# Side-chain substitutions in a minibinder against a SpoIIAA-like protein

Target, a SpoIIAA-like protein from Stigmatella: MERQFGQHTIAFEAPDIVRFVFRGDIEPKDQQGMHDFVEELHARHGLLYLLGDLRLGTGLSPETRKRLGHAPTHVPYKAMVFFGASFSMRTLFNMLNRAYVLMSRTTVSTVFVETEQEAREWISQQRALPPSG

Starting design, an 89-residue minibinder: SERERRRRELIKEILDLAEELKRILRKIDEDNPSSEERERLLREFNRVAGELKAAFAELARIFSDSGAPPSVRAAFSATIRFKIVLTLI

Structure prediction before any mutation:
Amino acid sequence: MERQFGQHTIAFEAPDIVRFVFRGDIEPKDQQGMHDFVEELHARHGLLYLLGDLRLGTGLSPETRKRLGHAPTHVPYKAMVFFGASFSMRTLFNMLNRAYVLMSRTTVSTVFVETEQEAREWISQQRALPPSG
Amino acid sequence: SERERRRRELIKEILDLAEELKRILRKIDEDNPSSEERERLLREFNRVAGELKAAFAELARIFSDSGAPPSVRAAFSATIRFKIVLTLI
């Protein structure tokens, strides 16, 4: 099952992966559409691994940054894995994520890897881990 | 409400500060600055990172004051992290 929002593509891969391909800026309508589709997938399939392809993305439009939306009521993801970002941007995100995690202790794993193959291997490794333990 | 408006303002501030950190790192990585300019950029980076940390702390405080359940706070945290990722690409 696949949908397109602007230039961005979201595809569901059974049993629990949602794959994003970002192309260009994310506009408010794109963000809303992607959110709604993930909620639909979450309702049907439970918690999802987000597999994000960042190679062609350029970020949030200024309008999208202004329209951050309302506070969500739940987390649809068990983890998020991204690939295709520059080394500098991965480094910056990891620094920010570590600082935030230390303050809140509540986490959904978010990782950056270089390639799609590495991202899928990481997900495979997570599936082998005990859920609570 | 005033709490909701403040939350939206903080999230916007966090995303703007993340964009500023991105810009500083690109200058360090791409412009091959002199030792003196590099030190200035690193000081600016640290100042902006401190502001970003303070904004996260205030956001956490607003959630605590609202009495939001831990699940709602976790959801918001994940959403902010996702938006930060999208900003940094």
């Amino acid at each position: 099952m696949e949908r397109q929002f602007g230039q961005h593509t979201i595809a569901f891969e059974a049993p629990d992966i949602v794959r994003f391909v970002f192309r260009g800026d994310i506009e408010p309508k794109d963000q809303q559409g992607m959110h709604d589709f993930v909620e639909e997938l979450h309702a049907r399939h439970g918690l999802l691994y987000l597999l994000g392809d960042l190679r062609l993305g350029t970020g949030l439009s200024p309008e999208t940054r202004k329209r951050l939306g309302h506070a969500p009521t739940h987390v649809p993801y068990k983890a998020m894995v991204f690939f295709g970002a520059s080394f500098s941007m991965r480094t910056l995100f990891n620094m920010l994520n570590r600082a935030y995690v230390l303050m809140s202790r509540t986490t959904v794993s978010t990782v950056f890897v270089e390639t799609e193959q590495e991202a899928r291997e990481w997900i495979s490794q997570q599936r082998a881990l005990p859920p609570s333990g | 409400s005033e709490r909701e408006r403040r939350r939206r303002e903080l999230i916007k501030e966090i995303l703007d500060l993340a964009e500023e950190l991105k810009r500083i790192l690109r200058k360090i990585d791409e412009d091959n600055p002199s030792s003196e300019e590099r030190e200035r950029l690193l000081r600016e980076f640290n100042r902006v990172a401190g502001e970003l940390k303070a904004a996260f702390a205030e956001l956490a405080r607003i959630f605590s004051d609202s009495g939001a359940p831990p699940s709602v706070r976790a959801a918001f945290s994940a959403t902010i992290r996702f938006k930060i990722v999208l900003t940094l690409i």

The site was largely hydrophobic. The target's F20, F22, L50, M80, F82 and F112 lay on strands, with I26, L54 and L60 on loops. One helical stretch presented M89, L92, F93, L96 and Y100, while another carried R65 and L68 and led into a loop through H74. The binder met this surface with three helices, the third reaching the strands.

All structures and effects on binding described here came from computer prediction, not laboratory measurement. Each round made substitutions in the parent, the best binder so far, beginning with the starting design.

## Round 1: L52F/A74F/A75G/L88R

The L52F/A74F/A75G/L88R variant was predicted to bind less avidly than the parent. No reliable pose emerged. In the parent, binder L52 had rested on target L96, A74 and A75 had lain by the loop around target V75, and L88 had packed against target L92 and F93. Arginine brought charge to that nonpolar patch, a plausible cost, although the added bulk or the helix-weakening glycine could also have mattered.

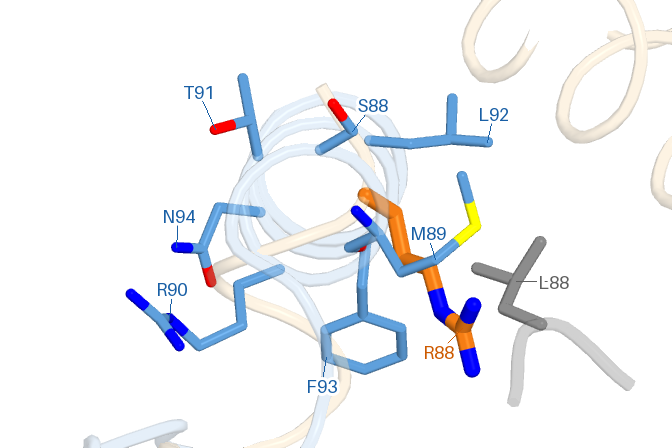
L88R, laid onto the earlier design's pose near target M89, L92 and F93, with the old side chain gray, the new one orange and target residues blue. Each close-up shows one of several predicted models, with close polar atoms joined by dashes; a bond that most other predictions lack is treated as absent in the text.

## Round 2: R26W/L88S

The R26W/L88S variant's computed affinity was lower than the parent's, and its placement was uncertain. On helix 1, binder R26 had only grazed target M89. Serine at 88, small and polar, would have covered target L92 and F93 poorly, though its effect could not be separated from the tryptophan's.

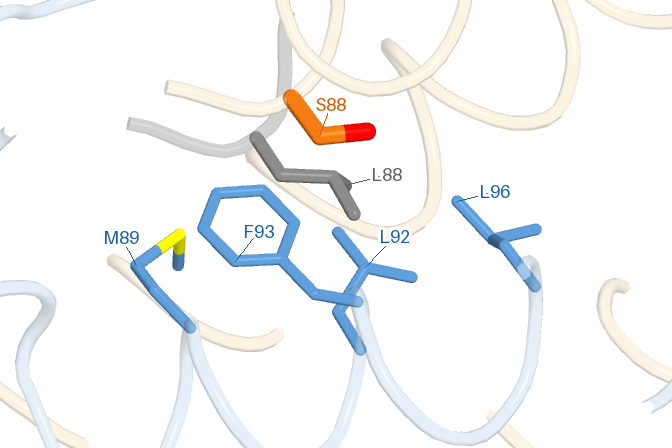
L88S beside target M89, L92, F93 and L96.

## Round 3: R8L/V85R/T87V/I89S

Under R8L/V85R/T87V/I89S, predicted affinity went down, with no dependable pose. Binder R8 and T87 had been marginal contacts, but V85 had sat among target L54, F82, F93 and F112, and the terminal I89 against target L54, G57 and G59. Burying a charge at 85 and shrinking the hydrophobic terminus were the likelier liabilities.

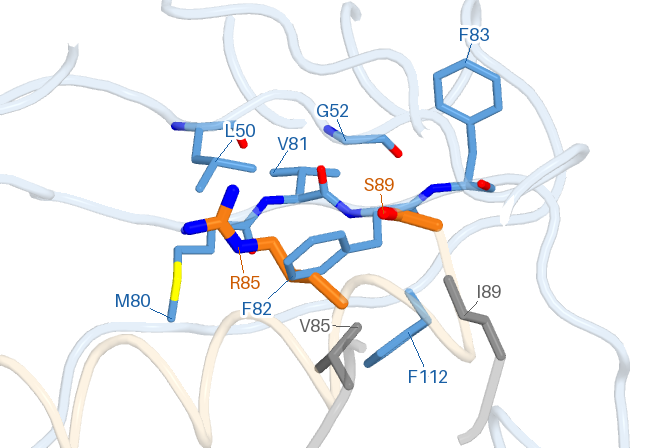
V85R/I89S, laid onto the earlier design's pose near target L50, M80, F82 and F112.

## Round 4: K53I/V85M/L86E/I89W

The K53I/V85M/L86E/I89W set weakened modelled affinity and left the complex unresolved. Binder K53, on helix 2, had scarcely reached target M103, whereas L86 had nestled against target F22, I26 and L60. A carboxylate would have been poorly solvated there, and larger residues at 85 and 89 may have crowded the neighbouring pockets.

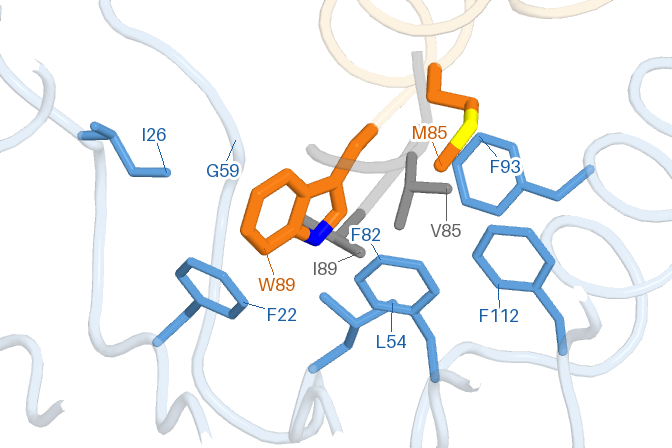
I89W/V85M among target F22, I26, L54, F82 and F93.

## Round 5: L88V

For L88V, the predicted effect on binding was neutral, and the parent was kept. Valine retained target L92 and exchanged F93 for M89. Set beside the arginine and serine variants, this suggested that nonpolar character mattered more at binder position 88 than exact shape.

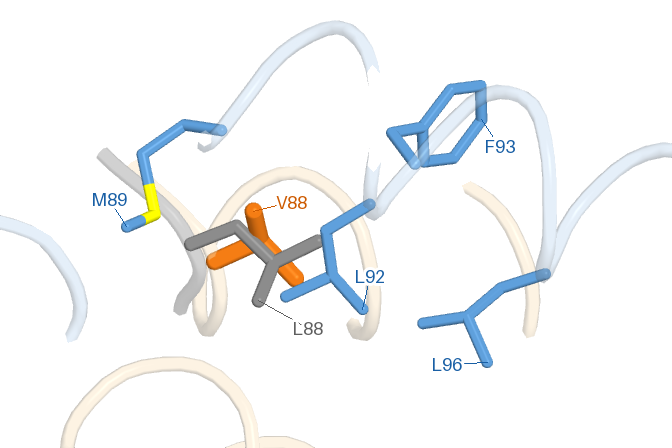
L88V beside target M89, L92 and F93.

## Round 6: I11F/L15H/L21M/V85L

With I11F/L15H/L21M/V85L, computed binding declined, and no trustworthy pose was found. On helix 1, binder I11 had touched target L68, L21 had touched target L92, and L15 had brushed target R65. Even leucine might have been too large for the aromatic pocket around binder V85, but the accompanying substitutions left that unproven.

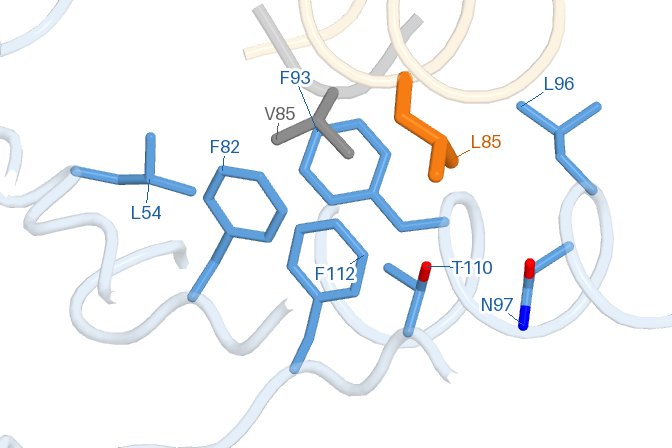
V85L among target L54, F82, F93 and F112.

## Round 7: A75W

The A75W variant was expected to bind about as well as the parent and was not adopted. On helix 3, alanine had contacted target P72, H74 and V75; tryptophan kept H74 and reached L47 instead of the others. Binder K83 gained a hydrogen bond to the backbone of target A71, while binder F76 lost its packing there. The large ring seemed to redistribute contacts without net benefit.

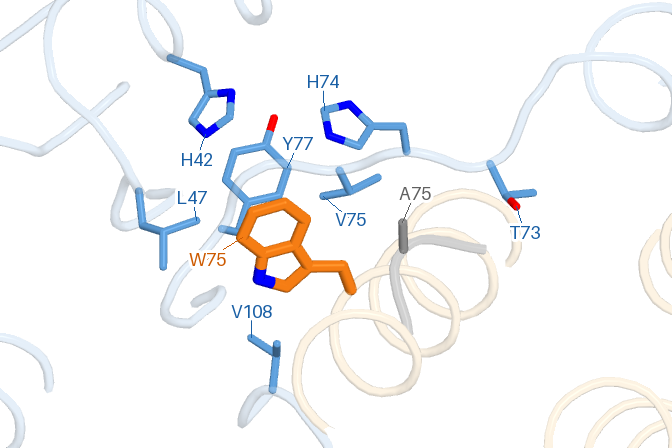
A75W near target H42, L47, H74 and V75.

## Round 8: E4P/S71Y/F82M/L86K

The E4P/S71Y/F82M/L86K variant's predicted affinity was about the same, so the parent stayed. Neither P4 nor Y71 of the binder held a steady contact, and the pose shifted. Position 82 moved from target F22, L50 and F82 to Y77 and M80, while lysine at 86 left its hydrophobic pocket for target L68. The rearrangement may have spared the lysine's charge from burial, with a new backbone hydrogen bond between binder I89 and target G59 perhaps compensating.

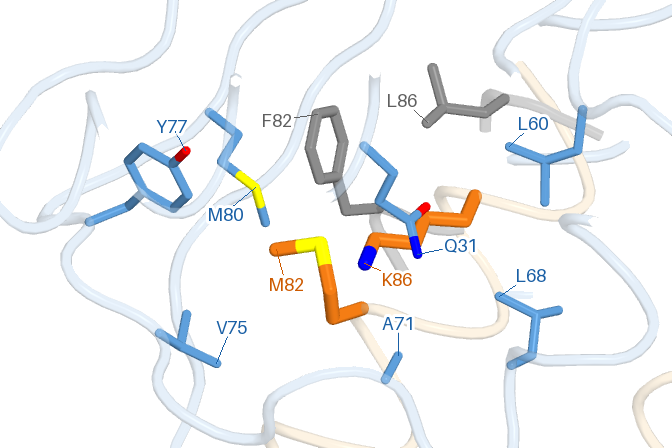
F82M/L86K near target L60, L68, Y77 and M80.

## Round 9: L15D

Under L15D, modelled affinity fell and the pose became unreliable. Binder L15 had only brushed target R65, and an acid might have paired with that arginine, so the contacts did not explain the loss. Aspartate's poor helix propensity, or its placement beside binder D16, may have contributed.

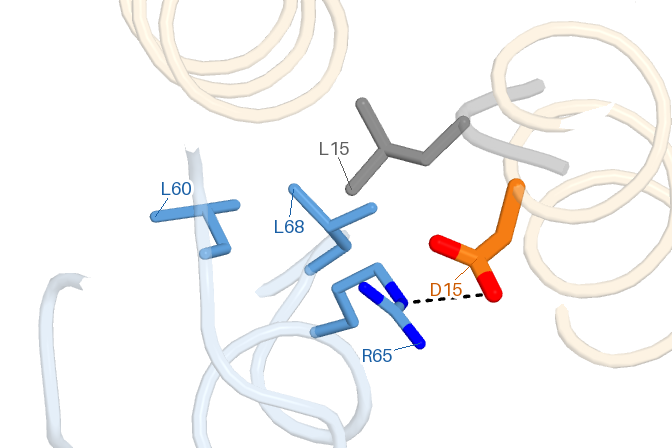
L15D near target L60, R65 and L68.

## Round 10: E19R/S77H

The E19R/S77H pair greatly improved predicted affinity, and the variant became the parent. On helix 3, binder S77 had simply packed on target Y100; histidine hydrogen-bonded to it and also reached target S104 and T106. A ring with polar nitrogens suited this cluster of hydroxyl groups.

On helix 1, E19 had made no steady contact, whereas R19 lay against target R65 despite their like charges, and binder D16 lost its salt bridge to R65. Arginines can stack, which may have eased the repulsion. Binder F56 and A57 also gained target A99 and M103, respectively. Histidine offered the readier explanation, but neither substitution was tested alone.

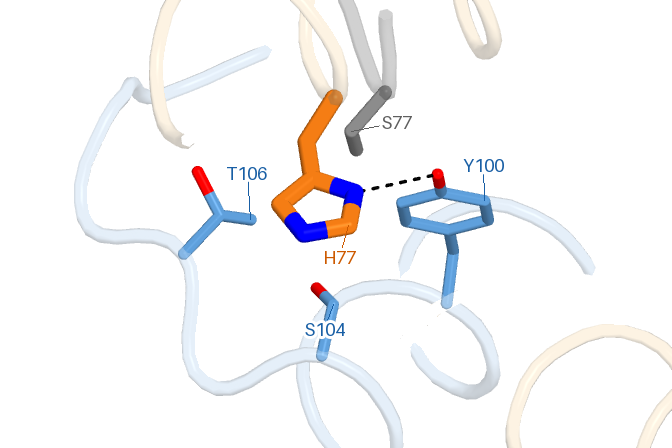
S77H beside target Y100, S104 and T106.

## Round 11: A60E/T87R

For A60E/T87R, the computed effect on binding was strongly unfavorable. Glutamate at 60 kept alanine's contact with target S104, but neighbouring binder A57 lost target M103. Binder T87 had barely met target L60 and L68; arginine there pressed against target R65, and binder R19 lost its packing on that residue. Crowding of positive charges was a plausible cause.

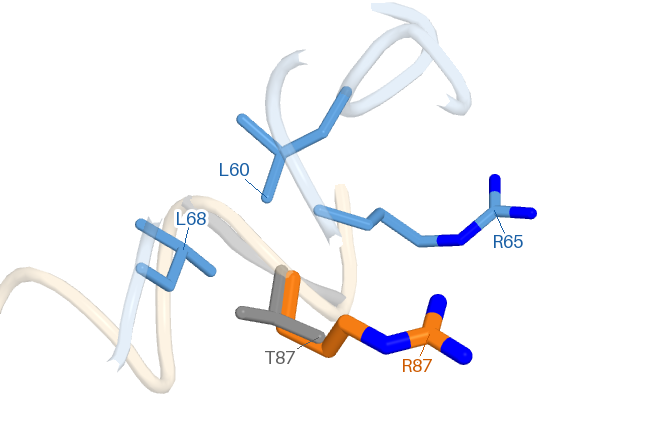
T87R near target L60, R65 and L68.

## Round 12: R8M/K53E/R81E/L88D

With R8M/K53E/R81E/L88D, predicted binding dropped sharply, leaving no credible pose. Binder R81 had packed on target Y100 and hydrogen-bonded to N97, T110 and the V108 backbone. Glutamate, shorter and unable to donate such bonds, could hardly have replaced it. Aspartate at 88 also put charge by target F93, while binder R8 and K53 had touched target H70 and A99, respectively, so the loss had several possible sources.

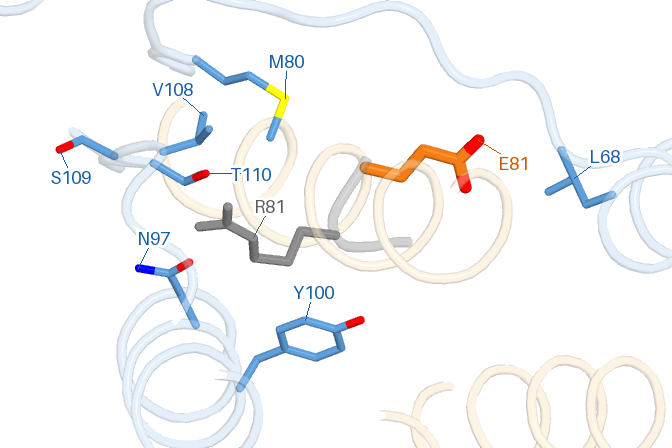
R81E, laid onto the earlier design's pose near target N97, Y100, V108 and T110.

## Round 13: H77T/F82Y

The H77T/F82Y variant was predicted to bind far less avidly than the parent and could not be placed with confidence. Threonine probably lacked histidine's reach across target Y100, S104 and T106. Tyrosine added a hydroxyl where binder F82 had met target F20, F22, L50 and F82. This round alone could not apportion the loss.

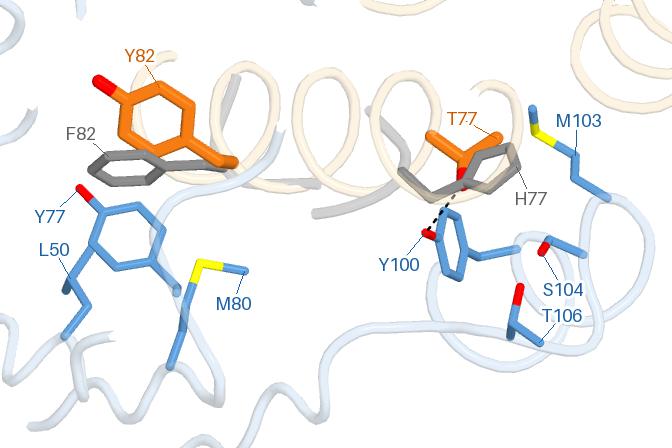
F82Y/H77T near target L50, M80, Y100, S104 and T106.

## Round 14: L52V

The L52V variant's modelled affinity was higher, making it the new parent. Valine still packed on target L96, and binder F56 now joined it, suggesting that the smaller side chain let helix 2 settle differently. Binder R81 switched its backbone hydrogen bond from target V108 to T106. The gain, attributable to this one substitution, came even though binder K22 lost target M89 and H77 lost target S104.

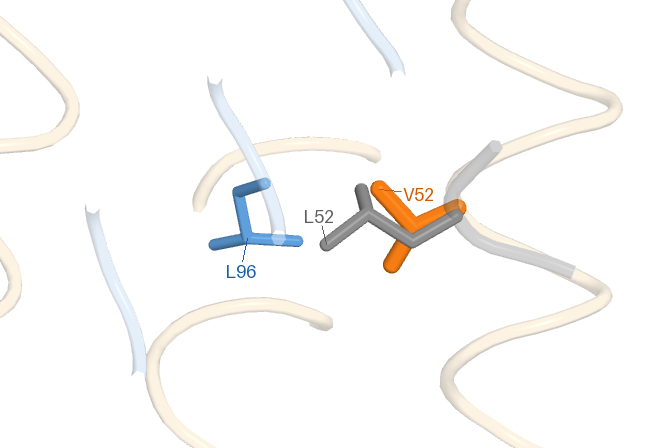
L52V beside target L96.

## Round 15: R8G/A60I/T79S/I89M

Under R8G/A60I/T79S/I89M, predicted affinity rose, and all four substitutions were carried forward. Isoleucine at 60 extended from target S104 to Y100 and M103. Flexible methionine at 89 kept target L54, G57 and G59, gave up T58 and reached F22 and I26. Serine at 79 added target H74 to T73, while glycine at 8 gave up a hydrogen bond to target H70. Binder R81 regained the target V108 backbone. Fuller hydrophobic packing at 60 and 89 seemed the likeliest benefit, though neither was isolated.

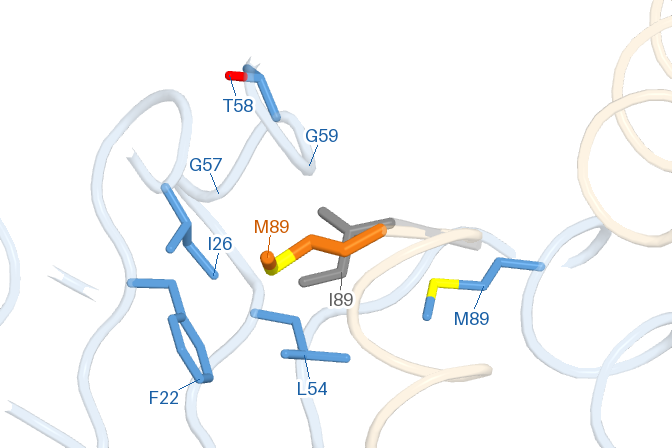
I89M among target F22, I26, L54, G57 and G59.

## Round 16: S79K/F82Y

The S79K/F82Y pair left computed affinity essentially unchanged and was not retained. Lysine kept target T73 but lost H74. Tyrosine kept target L50 and M80 while losing F20, F22, H74 and F82. Its tolerance here pointed toward H77T as the costlier substitution in round 13, although the parents differed.

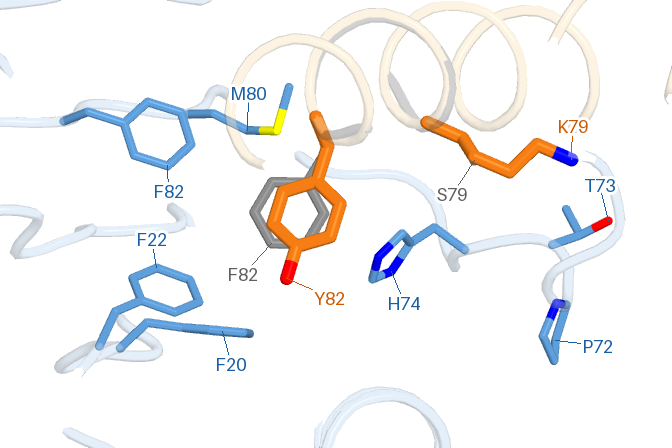
F82Y/S79K near target F20, F22, T73, H74, M80 and F82.

## Round 17: L15M/A57K

For L15M/A57K, the binding prediction was neutral, and the parent stood. Binder L15 by now packed on target L68, and the similarly nonpolar methionine did likewise. Lysine at 57, like alanine, hardly touched target M103. Binder K83 lost its hydrogen bond to the target A71 backbone at no evident cost.

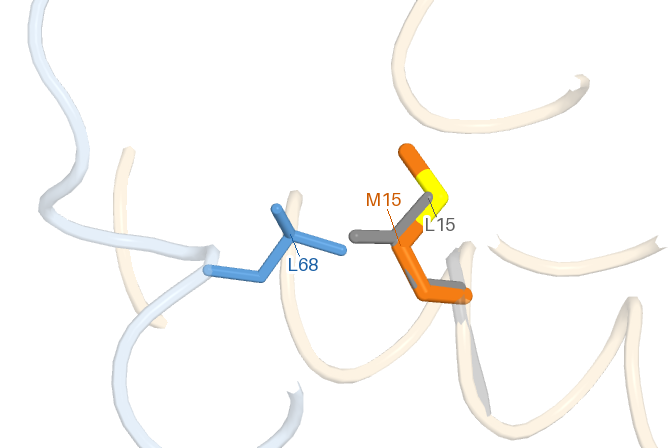
L15M beside target L68.

## Round 18: K12Q/L15R/L21V/S79A

With K12Q/L15R/L21V/S79A, modelled binding fell steeply. Arginine at 15 left target L68 for R65, and binder R19 lost its packing there, echoing round 11. Binder Q12 remained marginal, V21 kept target L92, and A79 lost target H74. Trading a hydrophobic contact for like-charge proximity was the most plausible cause, consistent with methionine being the only replacement tolerated at 15.

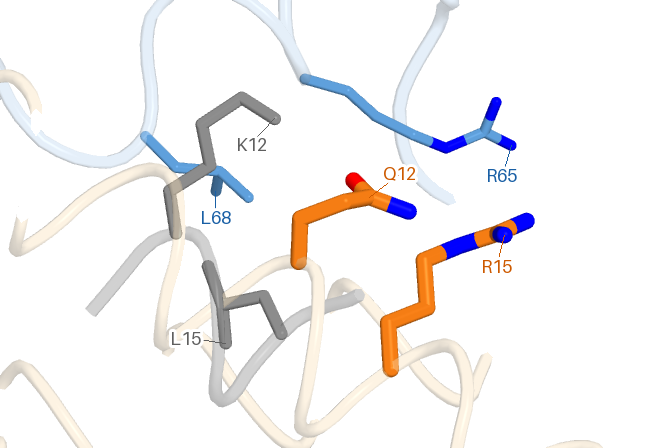
L15R/K12Q near target R65 and L68.

## Round 19: E9Y/L25Y/A75R/I84L

The E9Y/L25Y/A75R/I84L variant was expected to bind about as well as the parent, which was retained. Arginine at 75 formed a salt bridge with target E39, and tyrosine at 25 spread from target L92 to S88 and T91. Binder Y9 remained peripheral, and L84 kept target F93. Meanwhile, binder L21, R81 and F82 lost target L92, F93 and F22, respectively, perhaps cancelling the gains.

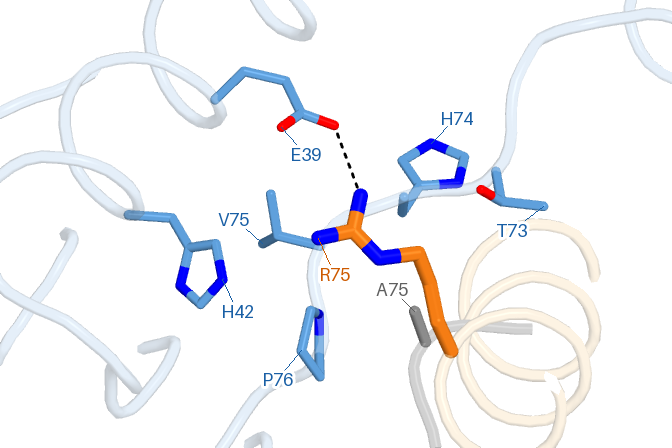
A75R near target E39, H74 and P76.

## The overall best design

The round 15 variant carried R8G/E19R/L52V/A60I/S77H/T79S/I89M. It had a confidently modelled interface and was predicted to bind far better than the starting design.

Final sequence: SERERRRGELIKEILDLARELKRILRKIDEDNPSSEERERLLREFNRVAGEVKAAFAELIRIFSDSGAPPSVRAAFHASIRFKIVLTLM

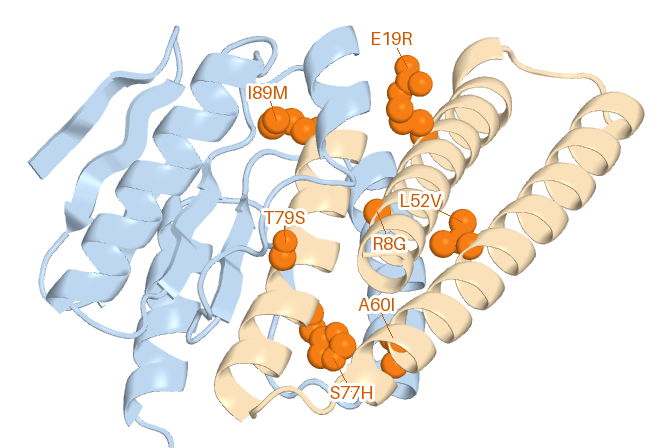
The final complex, with the target pale blue, the binder pale orange and side chains that differ from the start shown as orange spheres.

## What the target asks of a binder

The predictions favored a hydrophobic end to helix 3, with binder F82, V85, L86 and M89 against the target's strands and adjoining loops, and leucine or valine at 88 over target L92. Position 82 accepted methionine or tyrosine in some settings, whereas every variant replacing V85 fared worse, always alongside other substitutions. Beside this core, the models favored polar side chains with reach: binder H77 at target Y100, and R81 donating hydrogen bonds around target N97, V108 and T110.

On helix 2, they favored compact valine at 52 beside F56 over target L96, and the best design placed isoleucine at 60 against target Y100 and M103. On helix 1, they favored leucine or methionine at 15, facing target L68, with binder L21 and L25 covering target L92.

The predictions argued against polar or charged residues at 88, acids at 15, 81 and 86, and further arginines at 15 or 87 when binder R19 already lay against target R65, though most of these appeared only in combination. Extra bulk or a salt bridge at position 75 brought no net predicted gain.